Mutating a minibinder against a Kyrpidia topoisomerase

A phenylalanine sits on a strand of this Kyrpidia topoisomerase, just after a glycine and a run of glutamates. The surface around it includes a second strand bearing a leucine and a histidine, several loops, and the end of a helix. The target sequence, which may be one domain of the protein, is: MKGIDREEEGFAILVEGKHDRARLRRILPADVMILCTNGIPGHRRLMALQKQVGRRQAVILTDNDPSGRRIRGLLSEVFPDALHVYTKAGYAGVEGTPLDYLERQLEKAGVLGPGWDEERPLGDSSAWGRDGKRR

The binder was a 64-residue miniprotein, starting from: SPPRKVAEFSVPLGDPDRRMRITFYLEGKRLVAEIHFEGERASSREAARALREPRARVRAALAQ

This is the structural model for those sequences.
């Protein structure tokens, strides 16, 4: 799987910091790349992130606060094809968002592989977005 | 502001019984995808691969 089939395919999740990455690493498949901006990225950091992401589908998951929105804007300039995932309002960013909510959002983005839900109790199973109006 | 649905795709995943349905929304200027699998769920690599063309089409349409 890793050898000959190793193309730059799959997901690269962009988060703000090491705590966010550590949290997501616990629930994401090992082949999903997770990268940190480590604060507001400058030009060289953005170029390095772009190189690391390669042809993978970028997914931007930064905090839903002013700092995180600024970072998301910068990342969007470099990754115009990125998909966006948001934390729920009222939680303290990725670090403070309940794991089951993060799992649900990531599941909807397709980053969780087969079988992730067979070992866990489903919460509402509804598509709870930022305001719950997706349906 | 609520997300606005802008496109929907149904993409085969190689097997006749497996499809990935993708709904794209705009939240402001940002593209959000909601994915539902018919049949066995795709791996993350399969899903990312299957997203490429639909995403490109949506982006092209939105640029008009």
């Amino acid at each position: 799987m890793k050898g000959i089939d190793r193309e730059e395919e799959g997901f690269a999740i962009l988060v703000e910091g090491k705590h966010d990455r550590a949290r997501l690493r616990r629930i994401l498949p090992a082949d999903v790349m997770i990268l940190c901006t480590n604060g507001i990225p400058g030009h060289r950091r953005l170029m390095a992130l772009q190189k690391q992401v390669g042809r993978r589908q970028a997914v931007i998951l930064t905090d839903n606060d002013p700092s995180g929105r600024r970072i998301r804007g910068l990342l969007s300039e470099v990754f115009p094809d990125a998909l966006h995932v948001y934390t729920k309002a009222g939680y303290a960013g990725v670090e403070g968002t309940p794991l089951d909510y993060l799992e649900r959002q990531l599941e909807k983005a397709g980053v969780l592989g087969p079988g992730w839900d067979e070992e866990r109790p489903l919460g509402d199973s509804s598509a709870w977005g930022r305001d719950g109006k997706r349906r | 502001s609520p997300p606005r649905k802008v496109a929907e795709f149904s993409v085969p995943l190689g097997d006749p019984d497996r499809r990935m349905r993708i709904t794209f929304y705009l939240e402001g200027k940002r593209l959000v995808a909601e994915i539902h699998f018919e049949g066995e769920r795709a791996s993350s690599r399969e899903a990312a691969r299957a997203l490429r063309e639909p995403r490109a089409r949506v982006r092209a349409a939105l640029a008009q």

Each round made one mutation in the reference, meaning the best design so far, and compared the two. All structures and binding outcomes here were computed, and none was measured.

Round 1 made R45A in the binder's helix, and predicted affinity was lower. Neither the start nor the variant could be placed reliably on the target, so no contact explains the cost of trimming this arginine. The start remained the reference.

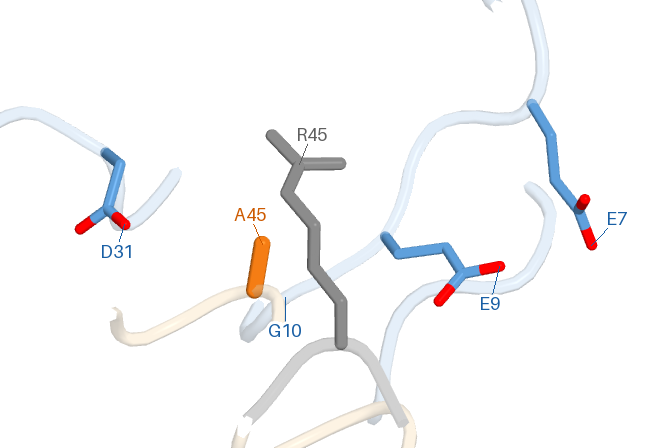
R45A near target E7, E9, G10 and D31, with the old side chain in gray, the new one in orange and target residues in blue. These views use one predicted model apiece and draw its polar contacts as dashes; the text follows the consensus of the predictions, so the two can differ.

Round 2 tried R55N, farther along the helix, and the modelled interaction got much stronger. The binder now had a well-defined position, with N55 hydrogen bonding to target Q57 and the backbone of target D81. A short, neutral amide can both donate and accept hydrogen bonds, and probably suited this spot better than a long, charged arginine. This variant became the reference.

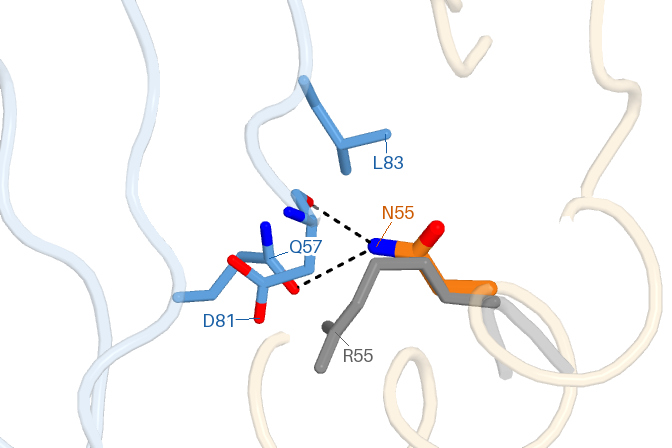
R55N with target Q57, D81 and L83.

In round 3, the helix mutation A47R was computed to be unfavorable. The alanine had rested against target F11 and G110. Arginine still touched F11, reached target L112 and G113, and hydrogen bonded to the backbone of G110 and V111, but the binder shifted. Its I35 and F37 gained contacts along that target loop, while its E27, R30 and L31 lost their packing against target Y86, H84 and L83, respectively. The gains on one side apparently did not repay the losses on the other.

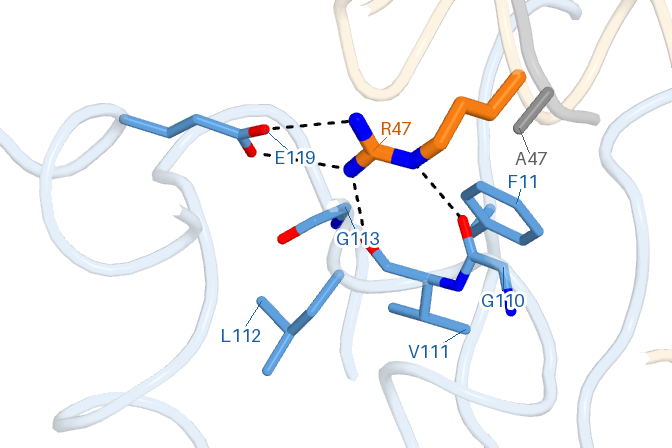
A47R with target F11, G110, V111, L112 and G113.

Next door, A48Q was predicted to be severely damaging in round 4. A48 had lain against target G10 and F11, and with glutamine no dependable binding arrangement emerged. The helix probably passes too close to the target here for a longer, polar side chain.

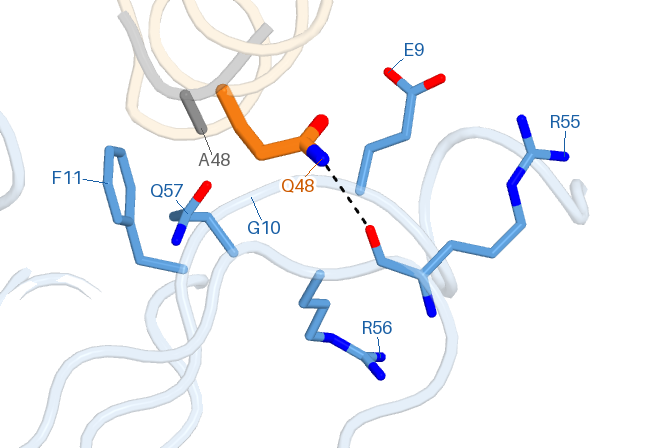
A48Q with target E9, G10, F11 and Q57.

Round 5 put S44D into the helix, and the modelled interface deteriorated sharply. The serine had touched target F11 and V111 and hydrogen bonded to target D31. The variant's placement was uncertain, plausibly because aspartate brought a negative charge up to the negative D31.

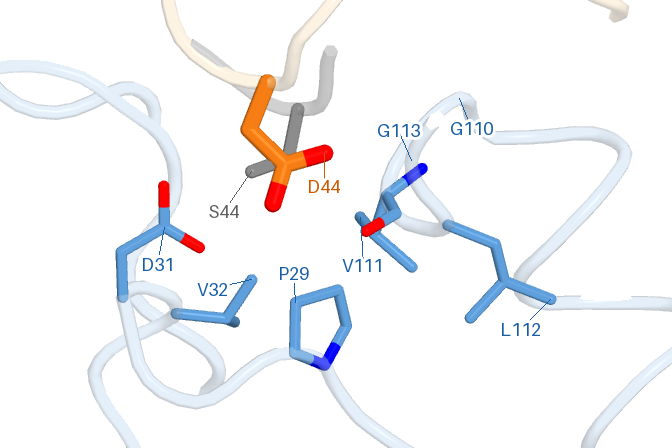
S44D laid onto the earlier design's pose, with target P29, D31, V32 and V111.

Round 6 moved to the binder's third strand with E34W, which gave far lower predicted affinity. The glutamate had packed against target K108, whereas the tryptophan variant found no clear position. Its large, rigid ring may have been hard to fit beside that lysine.

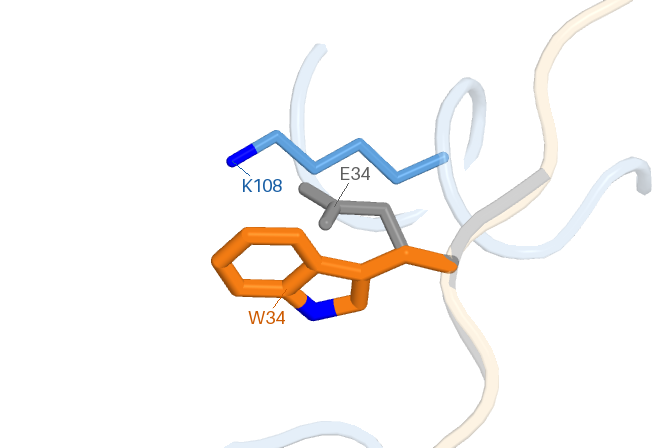
E34W laid onto the earlier design's pose, beside target K108.

With L31G, on the same strand, the modelled interaction got much weaker in round 7. L31 had packed against target L83 and made a backbone-to-backbone hydrogen bond with target H84. Glycine removes the side chain and loosens a strand, so it may have undermined both contacts, and the complex was no longer well defined.

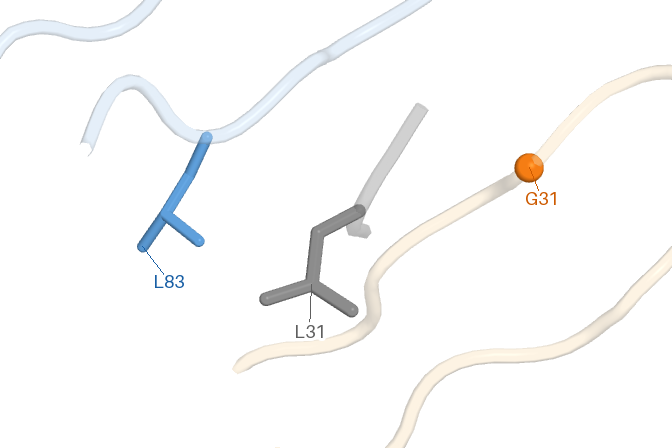
L31G laid onto the earlier design's pose, beside target L83.

Round 8 tested E34R, which was predicted to be tolerated, with essentially no change. Arginine kept the packing against target K108 despite their like charges, and elsewhere a like-charge approach between binder R52 and target R55 disappeared. Taken with E34W, this suggests that a flexible side chain matters more here than its charge. The reference kept E34.

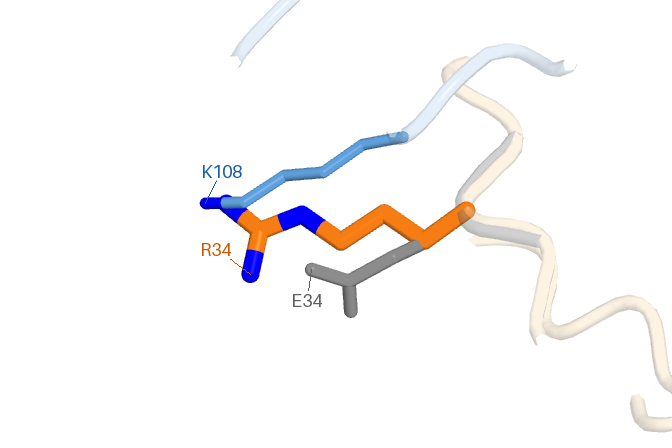
E34R beside target K108.

Round 9 brought F37N, later in the third strand, and the modelled interface improved. Neither residue made a persistent contact with the target, so the contacts do not explain the gain. The mutation joined R55N in the reference.

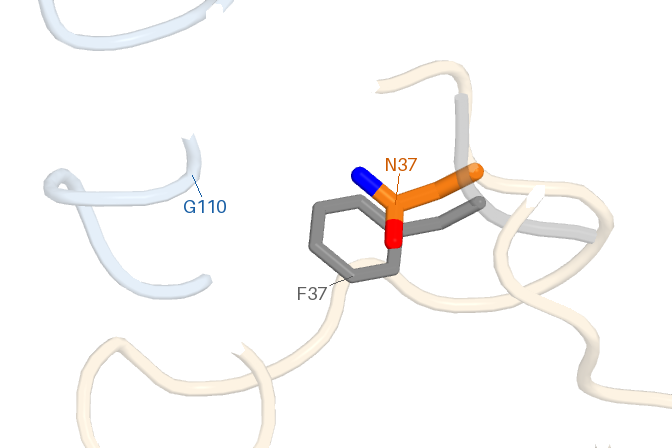
F37N near target G110.

In round 10, A47S was computed to be strongly unfavorable. Alanine's fit against target F11 and G110 gave way to an uncertain placement. Serine is only slightly larger, so the likely cost was putting a hydroxyl into a nonpolar contact.

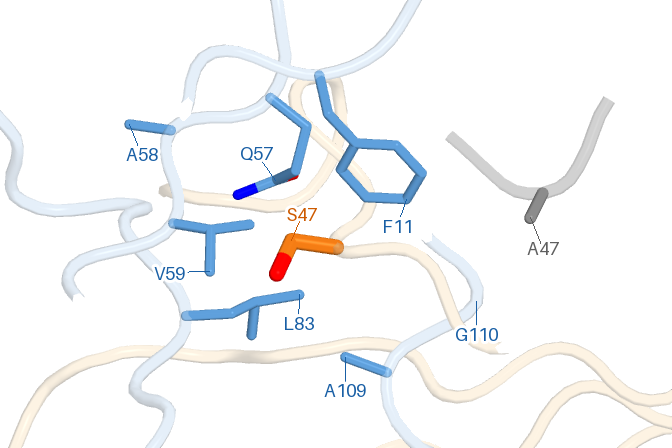
A47S laid onto the earlier design's pose, with target F11, L83, A109 and G110.

Round 11 tried A47L, and predicted affinity was much lower. Leucine is nonpolar, but it may have been too bulky for alanine's space by target F11 and G110, and the binder had no settled position. Size cannot be the whole story, since arginine did less harm, perhaps because it could bend away and reach backbone partners.

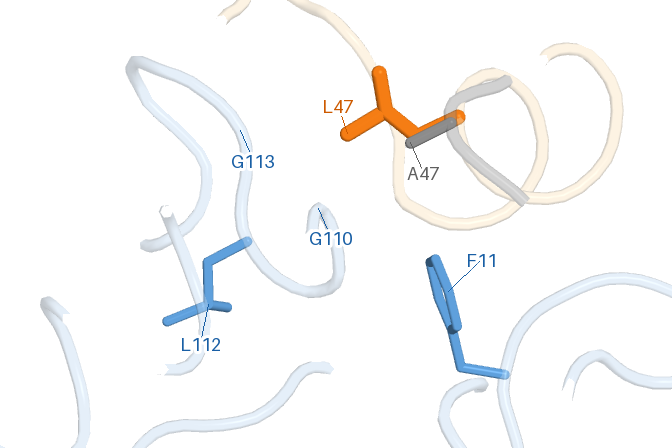
A47L with target F11, G110, L112 and G113.

F24Y, on the binder's second strand, made the modelled interaction far weaker in round 12. F24 had only grazed target L83, yet adding a hydroxyl left the complex unresolved. So light a contact does not account for this, although the ring might matter to the binder's own packing.

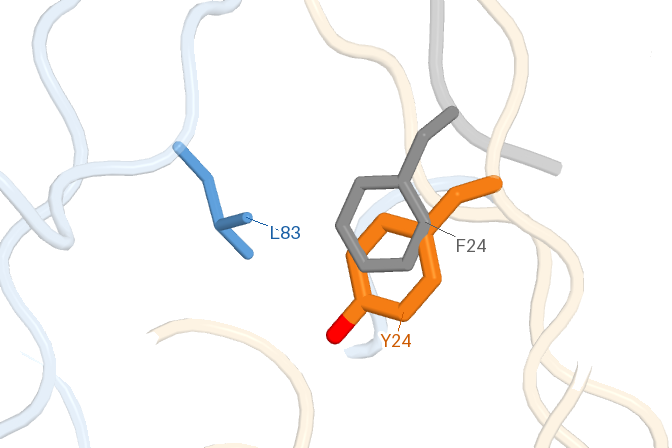
F24Y near target L83.

Round 13 made L31Y, which was predicted to be highly damaging. Leucine had met target L83 while its backbone paired with target H84, but the tyrosine variant could not be positioned with confidence. Since glycine also fared badly, this spot seems to need a medium-sized nonpolar side chain.

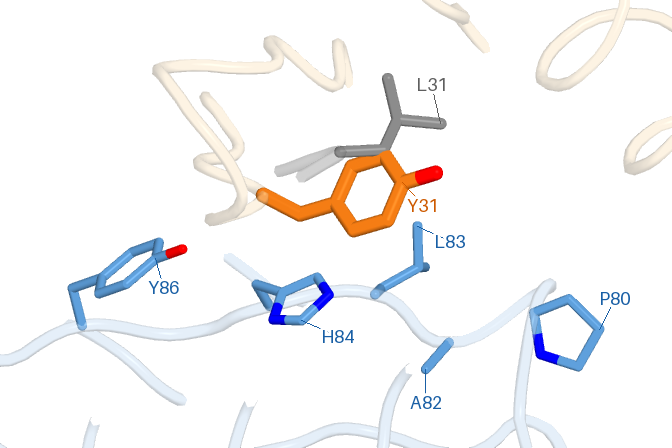
L31Y laid onto the earlier design's pose, with target A82, L83, H84 and Y86.

Round 14 placed R59W near the end of the helix, and predicted affinity was lower. Arginine had hydrogen bonded to the backbone of target P80 and A82 while lying against D81. Tryptophan kept the D81 contact but lost those bonds, which probably explains the decline, as arginine's tip is well suited to backbone carbonyls. A like-charge approach between binder R45 and target R6 also went away, without making up the difference.

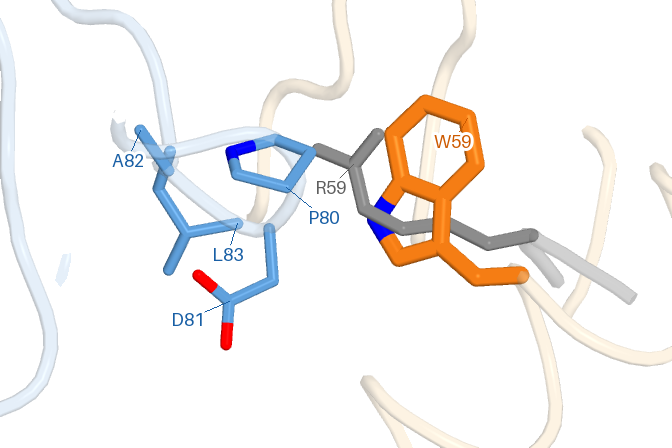
R59W with target P80, D81, A82 and L83.

The modelled interface deteriorated greatly with S44N in round 15. In place of serine's packing against target F11 and V111 and its hydrogen bond to D31, there was no reliable arrangement. Asparagine is neutral, so repulsion alone cannot explain both results at this position. More likely, both replacements were too large.

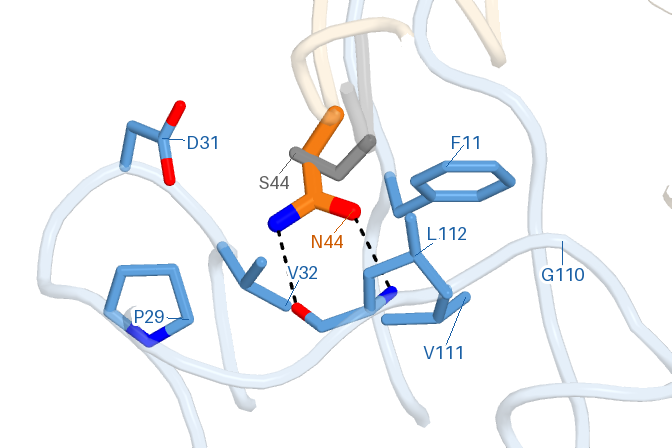
S44N with target F11, D31, V32 and V111.

Round 16 changed the loop before the binder's helix with R41F, computed to be very unfavorable. R41 had formed a salt bridge with target E107, hydrogen bonded to the backbone of target G113, and lain along G113 and P114. Phenylalanine can supply neither polar interaction, which may be why the binder lost its defined position.

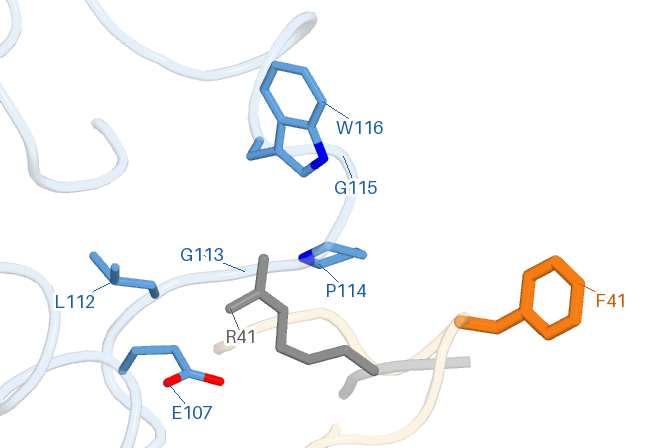
R41F laid onto the earlier design's pose, with target E107, G113, P114 and W116.

In round 17, the helix mutation R52S left the modelled interaction much weaker. Binder R52 had hydrogen bonded to the backbone of target R55. Serine is presumably too short to span that gap, and the variant's placement was unclear.

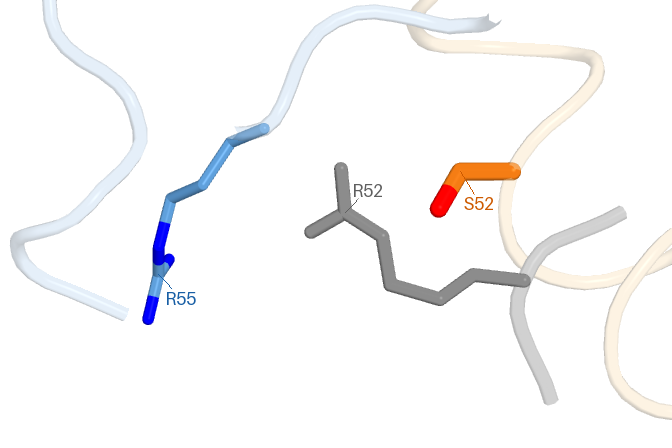
R52S near target R55.

Round 18 tried R41G, and predicted affinity was far lower. Glycine removed the side chain that had engaged target E107, G113 and P114, and no convincing complex formed in the model. Neither an aromatic ring nor a flexible backbone could stand in for arginine, which points to its charge and hydrogen bonding.

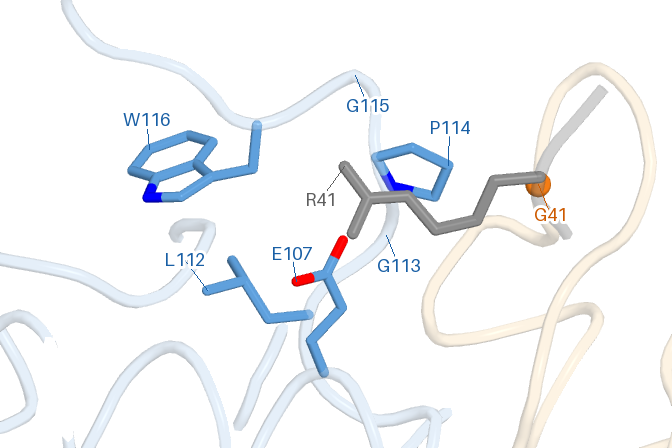
R41G with target E107, G113, P114 and W116.

Round 19 made R30D, early in the third strand, and it was predicted to be advantageous. Arginine had packed against target R72 and H84. Aspartate kept H84, left R72, and both touched and hydrogen bonded to target Y86. The new bond and the removal of a positive charge beside R72 may each have helped. Elsewhere, binder R45 lost a hydrogen bond to the backbone of target R6, along with their like-charge approach. The mutation was kept.

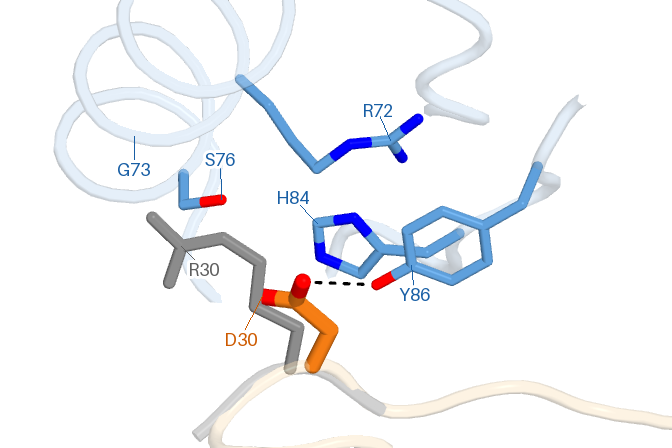
R30D with target R72, S76, H84 and Y86.

The best design overall was R30D/F37N/R55N, with a confidently modelled interface and much higher predicted affinity than the start. Its sequence was: SPPRKVAEFSVPLGDPDRRMRITFYLEGKDLVAEIHNEGERASSREAARALREPNARVRAALAQ

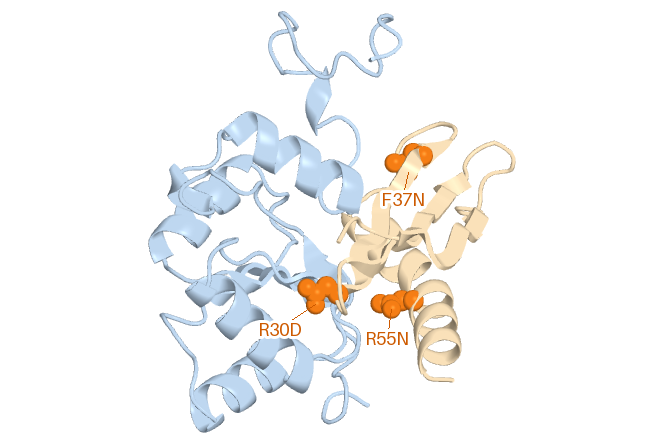
The whole final complex, with the target in pale blue, the binder in pale orange and the side chains of R30D/F37N/R55N as orange spheres.

For this target, the predictions favor a helix with small side chains facing target F11: alanine at binder positions 47 and 48, and serine at 44, where it also bonds to target D31. Every replacement tried at these positions was unfavorable. Beside them in the final model, binder L51 bridged target F11 and L83, though it was never varied. On the binder's strands, the predictions favor leucine at 31 against target L83, with its backbone paired to H84, aspartate at 30 facing target Y86, and phenylalanine over tyrosine at 24. Position 34 accepted a flexible side chain of either charge, and asparagine was preferred to phenylalanine at 37 for no visible reason.

Around that center, the predictions favor polar side chains of suitable reach: arginine at binder position 41 for target E107 and D117, asparagine at 55 for target Q57 and D81, and arginines at 52 and 59 for the target's backbone. They argue against crowding target F11, putting large aromatic rings at binder positions 31 and 34, leaving 31 without a side chain, and giving up the binder's arginines at 41, 45, 52 and 59.